# Mutating a nanobody against Roseimicrobium thioredoxin

The target is thioredoxin from Roseimicrobium.

Target sequence: MITITDANFEAEVSDSSLPVIVDVWGDHCGSCRAMEPVLKQIATEREGQLKLCKLNLYDAPATGLRFNIRALPTFLFFKEGELVGRHSGTISKDGLLRVGGLL

Starting nanobody, numbered sequentially along the chain: QVQLVESGGGSVQAGGSLRLSCAASGTISSFEFMGWFRQAPGKEREGVAALRVSDGSTYYADSVKGRFTVSLDNAKNTVYLQMNSLKPEDTALYYCAAMEKYFSDGDQKVLYSYWGQGTQVTVSA

Structure prediction before any mutation:
Amino acid sequence: MITITDANFEAEVSDSSLPVIVDVWGDHCGSCRAMEPVLKQIATEREGQLKLCKLNLYDAPATGLRFNIRALPTFLFFKEGELVGRHSGTISKDGLLRVGGLL
Amino acid sequence: QVQLVESGGGSVQAGGSLRLSCAASGTISSFEFMGWFRQAPGKEREGVAALRVSDGSTYYADSVKGRFTVSLDNAKNTVYLQMNSLKPEDTALYYCAAMEKYFSDGDQKVLYSYWGQGTQVTVSA
């Protein structure tokens, strides 16, 4: 998974040729940590089909303002640089993929 | 229990300036960010500006960058939003908000959990 900051968001997300899932997380967030196995499973199963990114909100506050992030974890879905879906909170693997139109 | 109270809203013509204040009733040292949000009628509440309490770093929405400045007076526990070159599209109810540095775990972590009552800003053409 690729680490996103305020500095590289455009290059890694907006300019991506693949659909992108951005996991917006933060330190001391148990529900964020609980989603790690789910994201790792998606990364393995969908290699080459989508790009998985992580963004620590505490290190990327400008991006947090830009996308109005109010809760953690939040998952943002991008296609061709455009936000096409989002979900806040824990969710099953299939639920997450369904929100992004990736099932 | 920290309370946030906004003031300084009002009516102004396009091109004018206003300064909003947000006084905190207690210590702010446990906050990671303090900031400003706004909500226009019929629209979603959106982030406007934020300040990291520990080092004073500031962050802005693209729509206000270069026109708005957020600042902190630690001695008064007060965050300000200086709004210059105001436009009619800046008309909204403006809220002060704060995000704690660390949260107790739960199923979903709410970031900004302290909110003021809001102060109205109206910009006429």

Every structure and binding outcome here comes from a computer model, not from measurement.

## D to R at position 105

What does reversing a charge in the binder's CDR3 do?

Prediction: The mutation is tolerated, ranking about level with the starting design, which remains the parent. D105 lies against target C29 and G30 and hydrogen-bonds to the G30 backbone, whereas R105 finds no lasting partner. Binder K109 also loses contact with target H28 and C29, so these interactions seem dispensable.

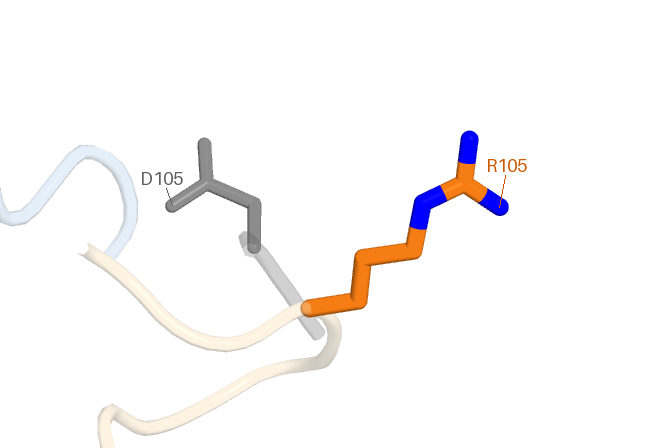
D to R at position 105, with the old side chain gray and the new one orange; target residues, blue elsewhere, are too distant to appear. In every panel, a dashed line is a polar contact in that particular model; only those that persist from model to model count as bonds in the text.

## Y to S at position 102, F to M at 103, Q to F at 108

What if CDR3 gives up two aromatic rings and gains another?

Prediction: This design ranks higher and becomes the parent. Y102 rests on target H28, while the smaller S102 hydrogen-bonds to D27 and H28 and touches Y58. M103 stays peripheral, and F108 keeps glutamine's target neighbors A71, S88 and G89. Binder D105 gains a salt bridge to target R33. No single mutation can take the credit.

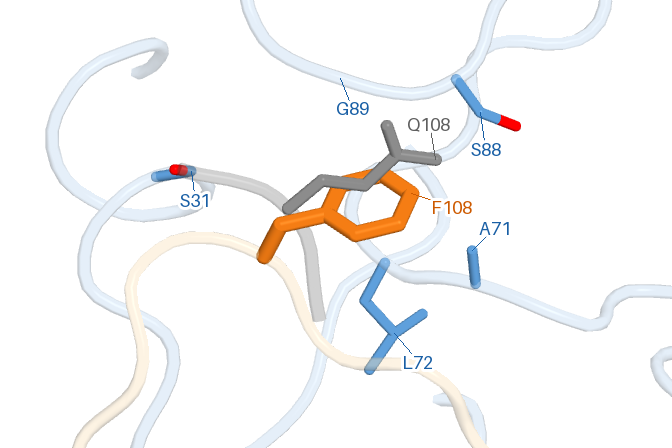
Q to F at position 108, with target S31, A71, L72, S88 and G89.

## F to E at position 108

How does an acid compare with this CDR3 ring?

Prediction: The score is essentially unchanged, and the parent stays. E108 trades packing on target A71, S88 and G89 for a hydrogen bond to the T90 backbone. In this loop arrangement, a polar contact apparently serves about as well.

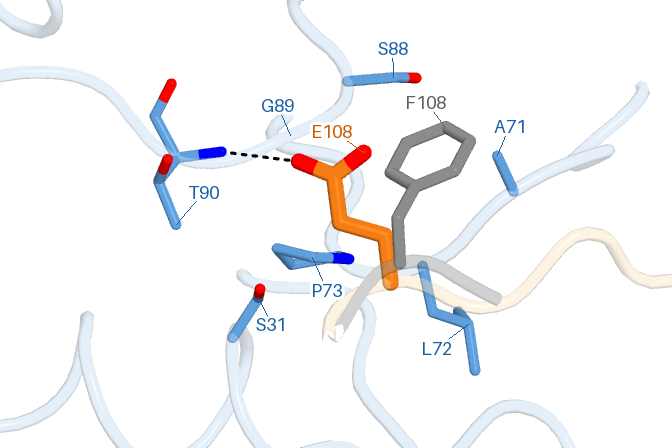
F to E at position 108, with target A71, S88, G89 and T90.

## V to D at position 110

What happens with a negative charge at this CDR3 position?

Prediction: The mutation is computed to be favorable and is carried forward. V110 only grazes target R70 and A71, and D110 merely grazes R70. The larger change is at binder F108, which now lies against target H28 and C29 and pairs backbones with L72, while D105 loses its salt bridge. The benefit may come from reseating the loop.

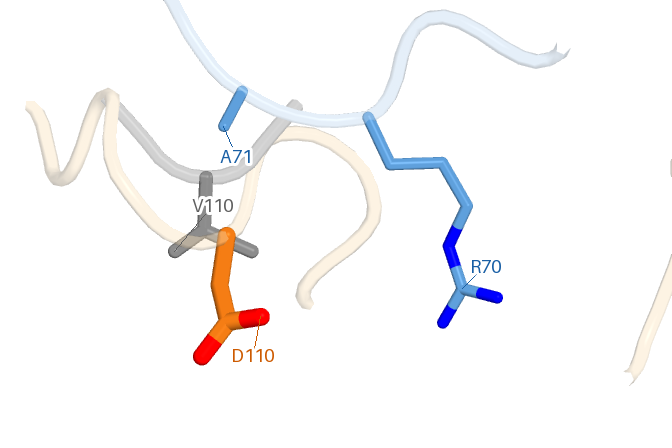
V to D at position 110, with target R70 and A71.

## E to Y at position 32

How does a ring in CDR1 fare beside target Y58?

Prediction: It is inferior by the score, so the parent stays. Both side chains lie against Y58, and binder F33 now joins them. Binder S102, however, loses its Y58 contact and its hydrogen bond to target D27, suggesting that the added bulk displaces CDR3.

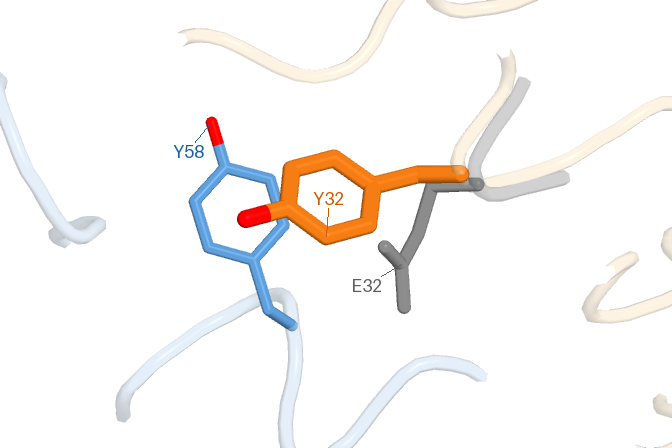
E to Y at position 32, with target Y58.

## F to H at position 33, R to L at 52, L to F at 111

What follows from changing one contact residue in each CDR?

Prediction: The combination is predicted to be severely damaging and is dropped. In the parent, F33 covers target P61, R52 hydrogen-bonds to the Y58 backbone, and L111 sits against I69 through L72. Leucine cannot make arginine's side-chain bond, but with no reliable pose for this design, the cause remains open.

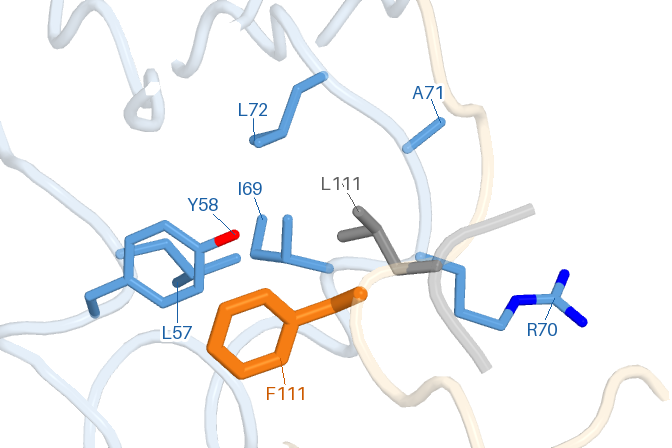
L to F at position 111, with target L57, Y58 and I69 through L72.

## A to V at position 50, S to P at 102, S to A at 104

What do three small nonpolar replacements in CDR2 and CDR3 do?

Prediction: Together they are predicted to be advantageous, giving a new parent. V50 packs against target L65, which alanine hardly reaches. P102 gives up serine's hydrogen bond to target D27 and rests on H28 and Y58, while A104 stays marginal. Fuller hydrophobic contact and a stiffer loop are plausible explanations, though neither is tested separately.

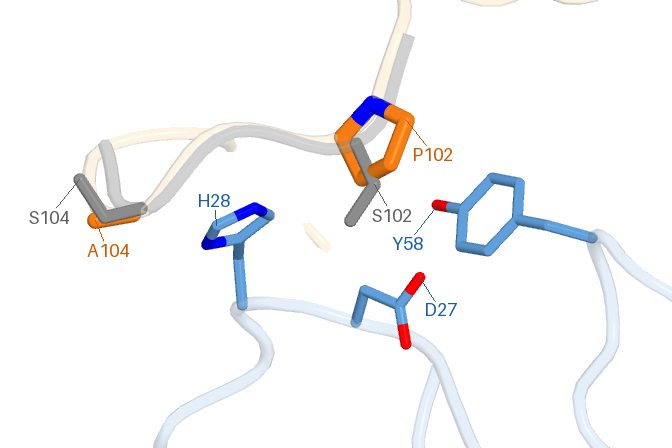
S to P at position 102 and S to A at 104, with target D27, H28 and Y58.

## F to Y at position 33, Y to F at 59, P to T at 102

What if CDR1 and CDR3 each gain a hydroxyl while CDR2 loses one?

Prediction: The design ranks lower and is set aside. Y33 and T102 both hydrogen-bond to target Y58, and F59 keeps tyrosine's contacts with P61 and A62. Binder R52 loses its bond to the Y58 backbone, perhaps through competition with Y33. New salt bridges from binder D105 and D110 to target R33 and R70 do not rescue it.

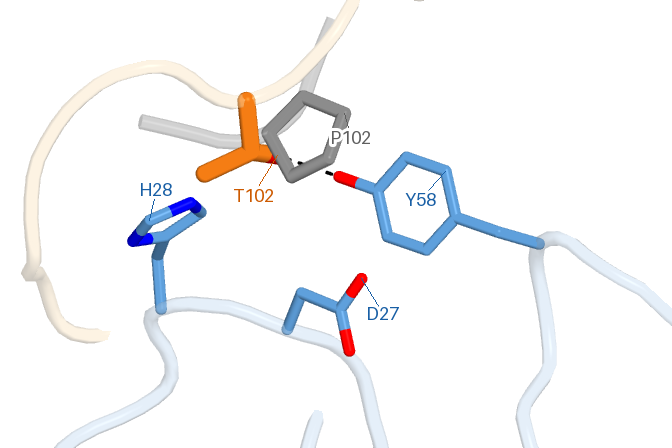
P to T at position 102, with target D27, H28 and Y58.

## M to Y at position 103, F to I at 108, L to W at 111

How does redistributing bulk along CDR3 play out?

Prediction: The result is strongly unfavorable, and the parent is kept. Formerly peripheral, position 103 now reaches target L57, Y58 and L72. I108 pairs backbones with R70 instead of L72, and W111 lacks leucine's backbone bond to R70. The whole binder shifts, suggesting that the larger rings do not fit the original arrangement.

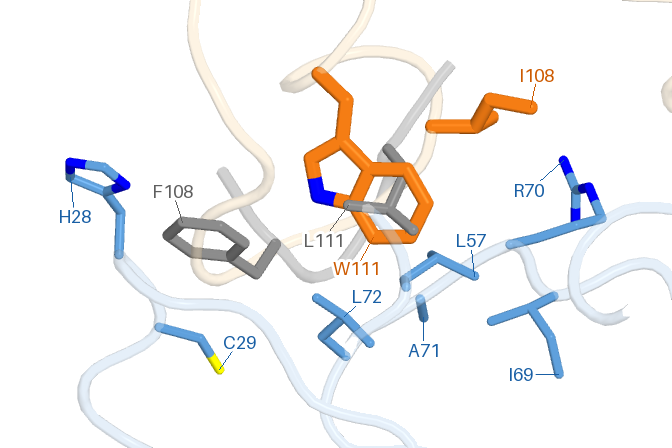
L to W at position 111 and F to I at 108, with target H28, C29, L57 and I69 through L72.

## P to D at position 102, D to Y at 110, Y to S at 112

What if CDR3's acid moves to 102 and its tyrosine to 110?

Prediction: This ranks far below the parent and is discarded. D102 loses proline's packing on target H28 and scarcely meets Y58, possibly disfavored by the nearby acidic D27. Y110 leans on target R70, while S112 loses tyrosine's faint contact there. The pose shifts, and framework R45 loses its hydrogen bond to target N68.

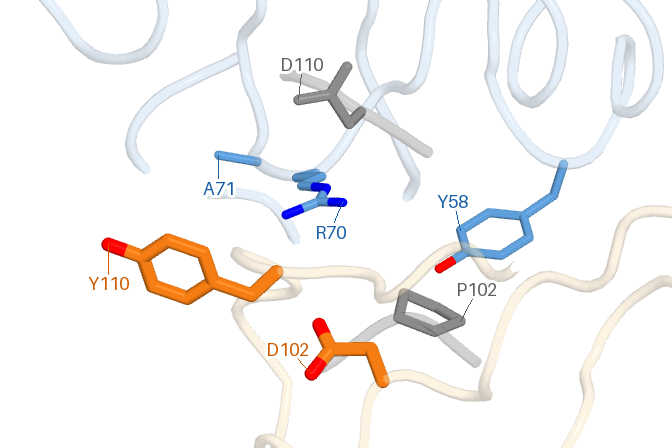
P to D at position 102 and D to Y at 110, with target Y58, R70 and A71.

## F to W at position 33, V to L at 50, M to E at 99

How do larger side chains in CDR1 and CDR2 combine with an acid in CDR3?

Prediction: They are inferior by the score and are not kept. W33 extends from target P61 to Y58, L50 still meets L65, and E99 adds a hydrogen bond to methionine's packing on Y58. The contacts do not explain the decline, though partly burying a charge could be costly.

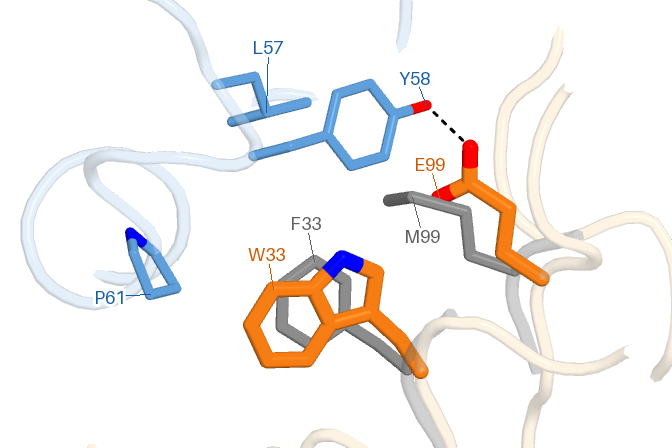
F to W at position 33 and M to E at 99, with target L57, Y58 and P61.

## Y to I at position 112

What does a branched side chain do at this edge of CDR3?

Prediction: It ranks lower, leaving the parent in place. Both residues only brush target R70, and binder R45 no longer sits near that like charge. Neither observation accounts for the loss; tyrosine may support the loop itself.

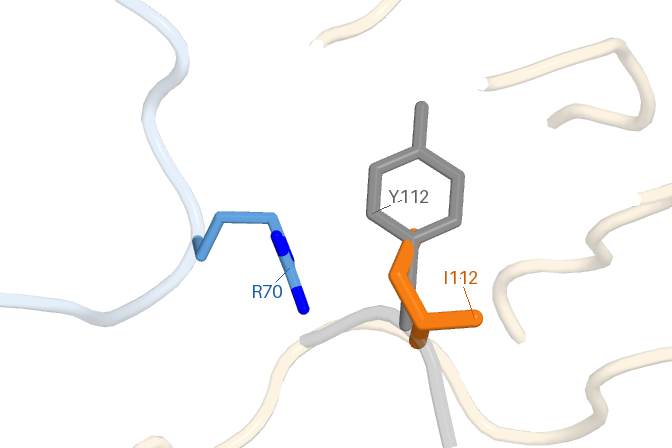
Y to I at position 112, with target R70.

## E to V at position 32, R to I at 52, F to R at 108

What if CDR1 and CDR2 each lose a charge while CDR3 gains one?

Prediction: The set is computed to be unfavorable and is dropped. V32 still meets target Y58, but I52 replaces the hydrogen bond to that residue's backbone with packing on P61. R108 holds none of phenylalanine's contacts with H28, C29 and L72. Either loss could matter.

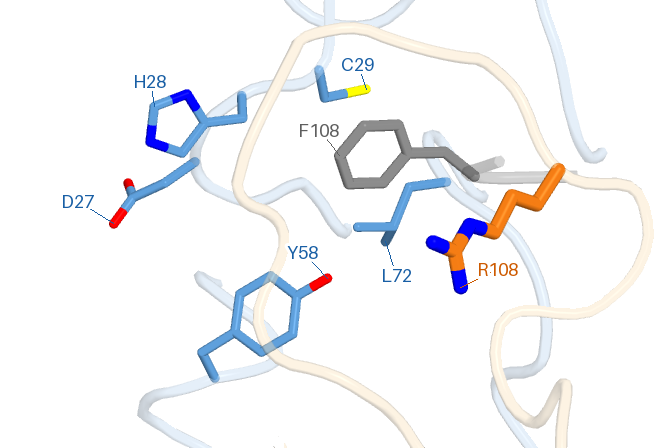
F to R at position 108, with target D27, H28, C29, Y58 and L72.

## E to N at position 32, F to V at 33, F to R at 108

How does the same CDR3 arginine fare alongside smaller CDR1 residues?

Prediction: This design also ranks lower, and the parent stands. N32 stays on target Y58, V33 largely loses phenylalanine's contact with P61, and R108 only skims A71. Both arginine designs vacate the site by target C29 and L72, hinting that it prefers a ring, although other mutations cloud the comparison.

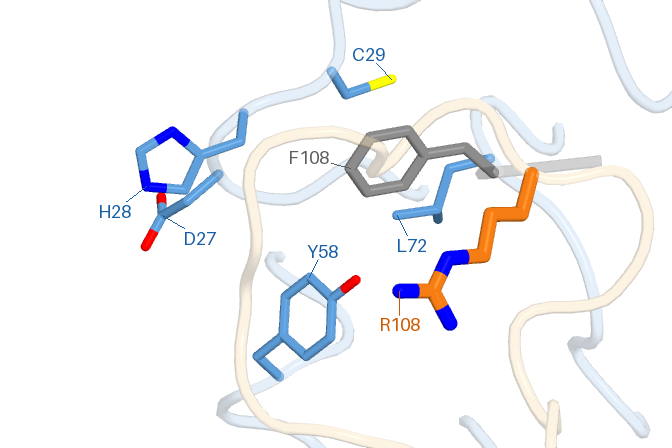
F to R at position 108, with target D27, H28, C29, Y58 and L72.

## P to G at position 102

What happens when CDR3 swaps the most constrained residue for the most flexible?

Prediction: The mutation is predicted to be highly damaging and is rejected. Glycine leaves target Y58 and hardly touches H28. Binder F108 also loses H28, C29 and its backbone bond to L72, and a new salt bridge from D110 to target R70 does not compensate. Proline probably both fills space and organizes the loop.

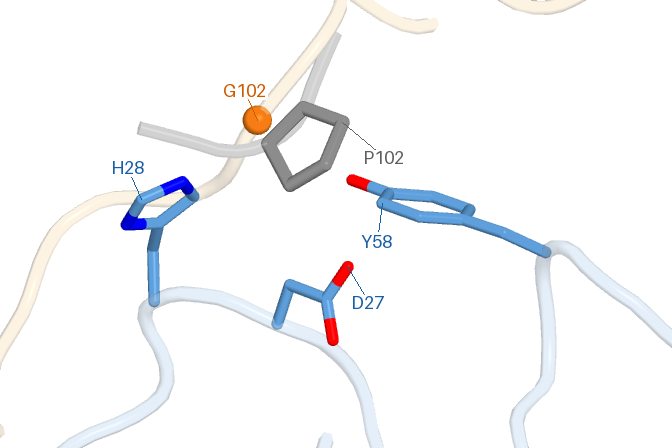
P to G at position 102, with target D27, H28 and Y58.

## Y to F at position 59, D to T at 110, L to P at 111

What comes of removing a CDR2 hydroxyl while changing two CDR3 neighbors?

Prediction: The design is far inferior by the score and is not adopted. F59 keeps target P61 and A62, and T110 stays marginal. P111 still lies against R70 through L72 but loses leucine's backbone bond to R70, as proline has no amide hydrogen to donate. Binder F108 loses its bond to L72 too, suggesting disrupted backbone pairing.

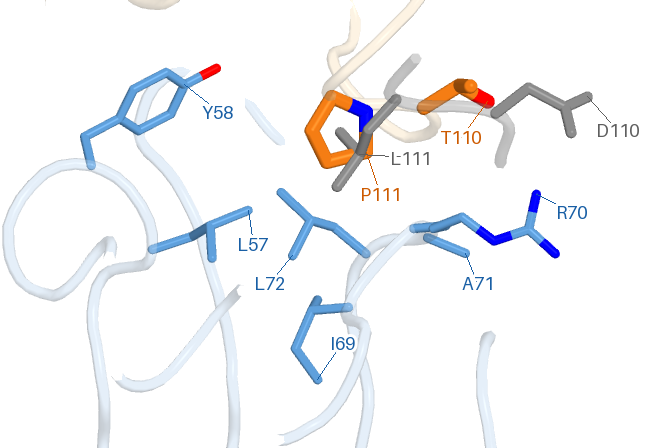
L to P at position 111 and D to T at 110, with target L57, Y58 and I69 through L72.

## R to K at position 52, Y to R at 59, L to M at 111

How do two basic CDR2 replacements work with a flexible CDR3 side chain?

Prediction: They rank much lower, and the parent is retained. The mutations alter residues that meet target Y58, P61, A62 and I69 through L72. No dependable pose emerges, so the loss cannot be traced to particular contacts.

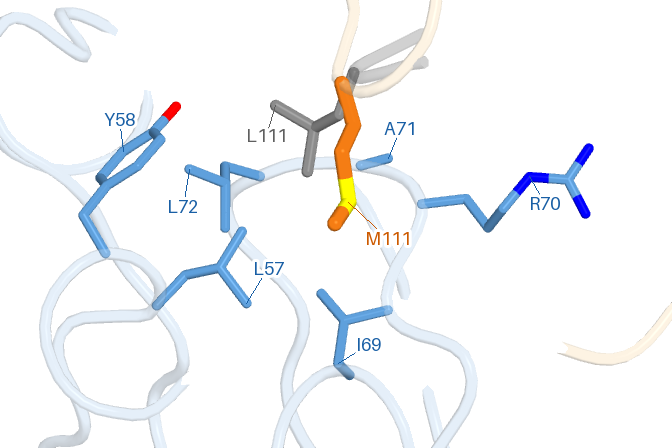
L to M at position 111, overlaid on the parent's pose, with target L57, Y58 and I69 through L72.

## Y to F at position 59, P to Y at 102, L to P at 111

What if CDR3's proline moves to 111, with phenylalanine again in CDR2?

Prediction: The combination is unfavorable and is not kept. F59 preserves its packing, while Y102 touches target H28 but leaves Y58. P111 again lacks the backbone bond to target R70, and binder F108 comes away from H28, C29 and L72. Both ends of this CDR3 segment appear to loosen.

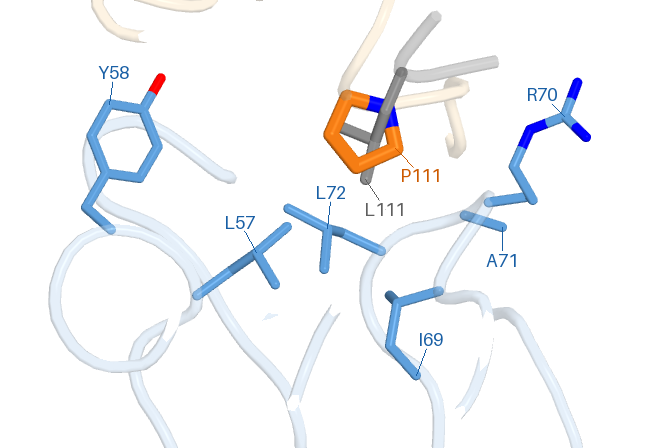
L to P at position 111, with target L57, Y58 and I69 through L72.

## What this target wants from a binder

The best design carries V50, P102, M103, A104, F108 and D110. It ranks far above the start, with a confidently predicted interface.

Final sequence: QVQLVESGGGSVQAGGSLRLSCAASGTISSFEFMGWFRQAPGKEREGVAVLRVSDGSTYYADSVKGRFTVSLDNAKNTVYLQMNSLKPEDTALYYCAAMEKPMADGDFKDLYSYWGQGTQVTVSA

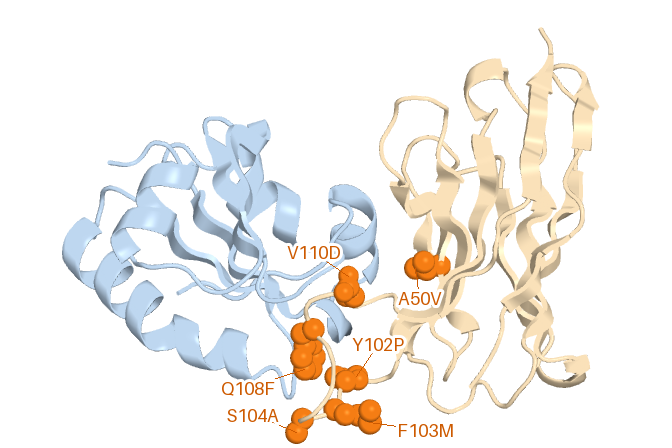
The final complex, with the target pale blue, the binder pale orange and side chains that differ from the start as orange spheres.

The predictions favor a CDR3 that joins hydrophobic packing with backbone pairing. Binder F108 meets target H28 and C29 and bonds to L72, while L111 covers I69 through L72 and bonds to R70. The clearest single-mutation evidence supports proline over glycine at 102, aspartate over valine at 110, and tyrosine over isoleucine at 112.

On the target's helical patch, the favored design places E32 and M99 against Y58, aromatic F33 and Y59 against P61, and compact V50 against L65, with R52 bonding to the Y58 backbone. Framework F37 and W115 flank target R70, and R45 bonds to N68.

The predictions discourage tyrosine at 32 and, on evidence from combined mutations only, arginine at 108 or any tested replacement of F33, R52, Y59 or L111. Extra salt bridges and hydrogen bonds often appear in lower-ranked designs, so the models favor keeping the loop well seated over adding polar contacts.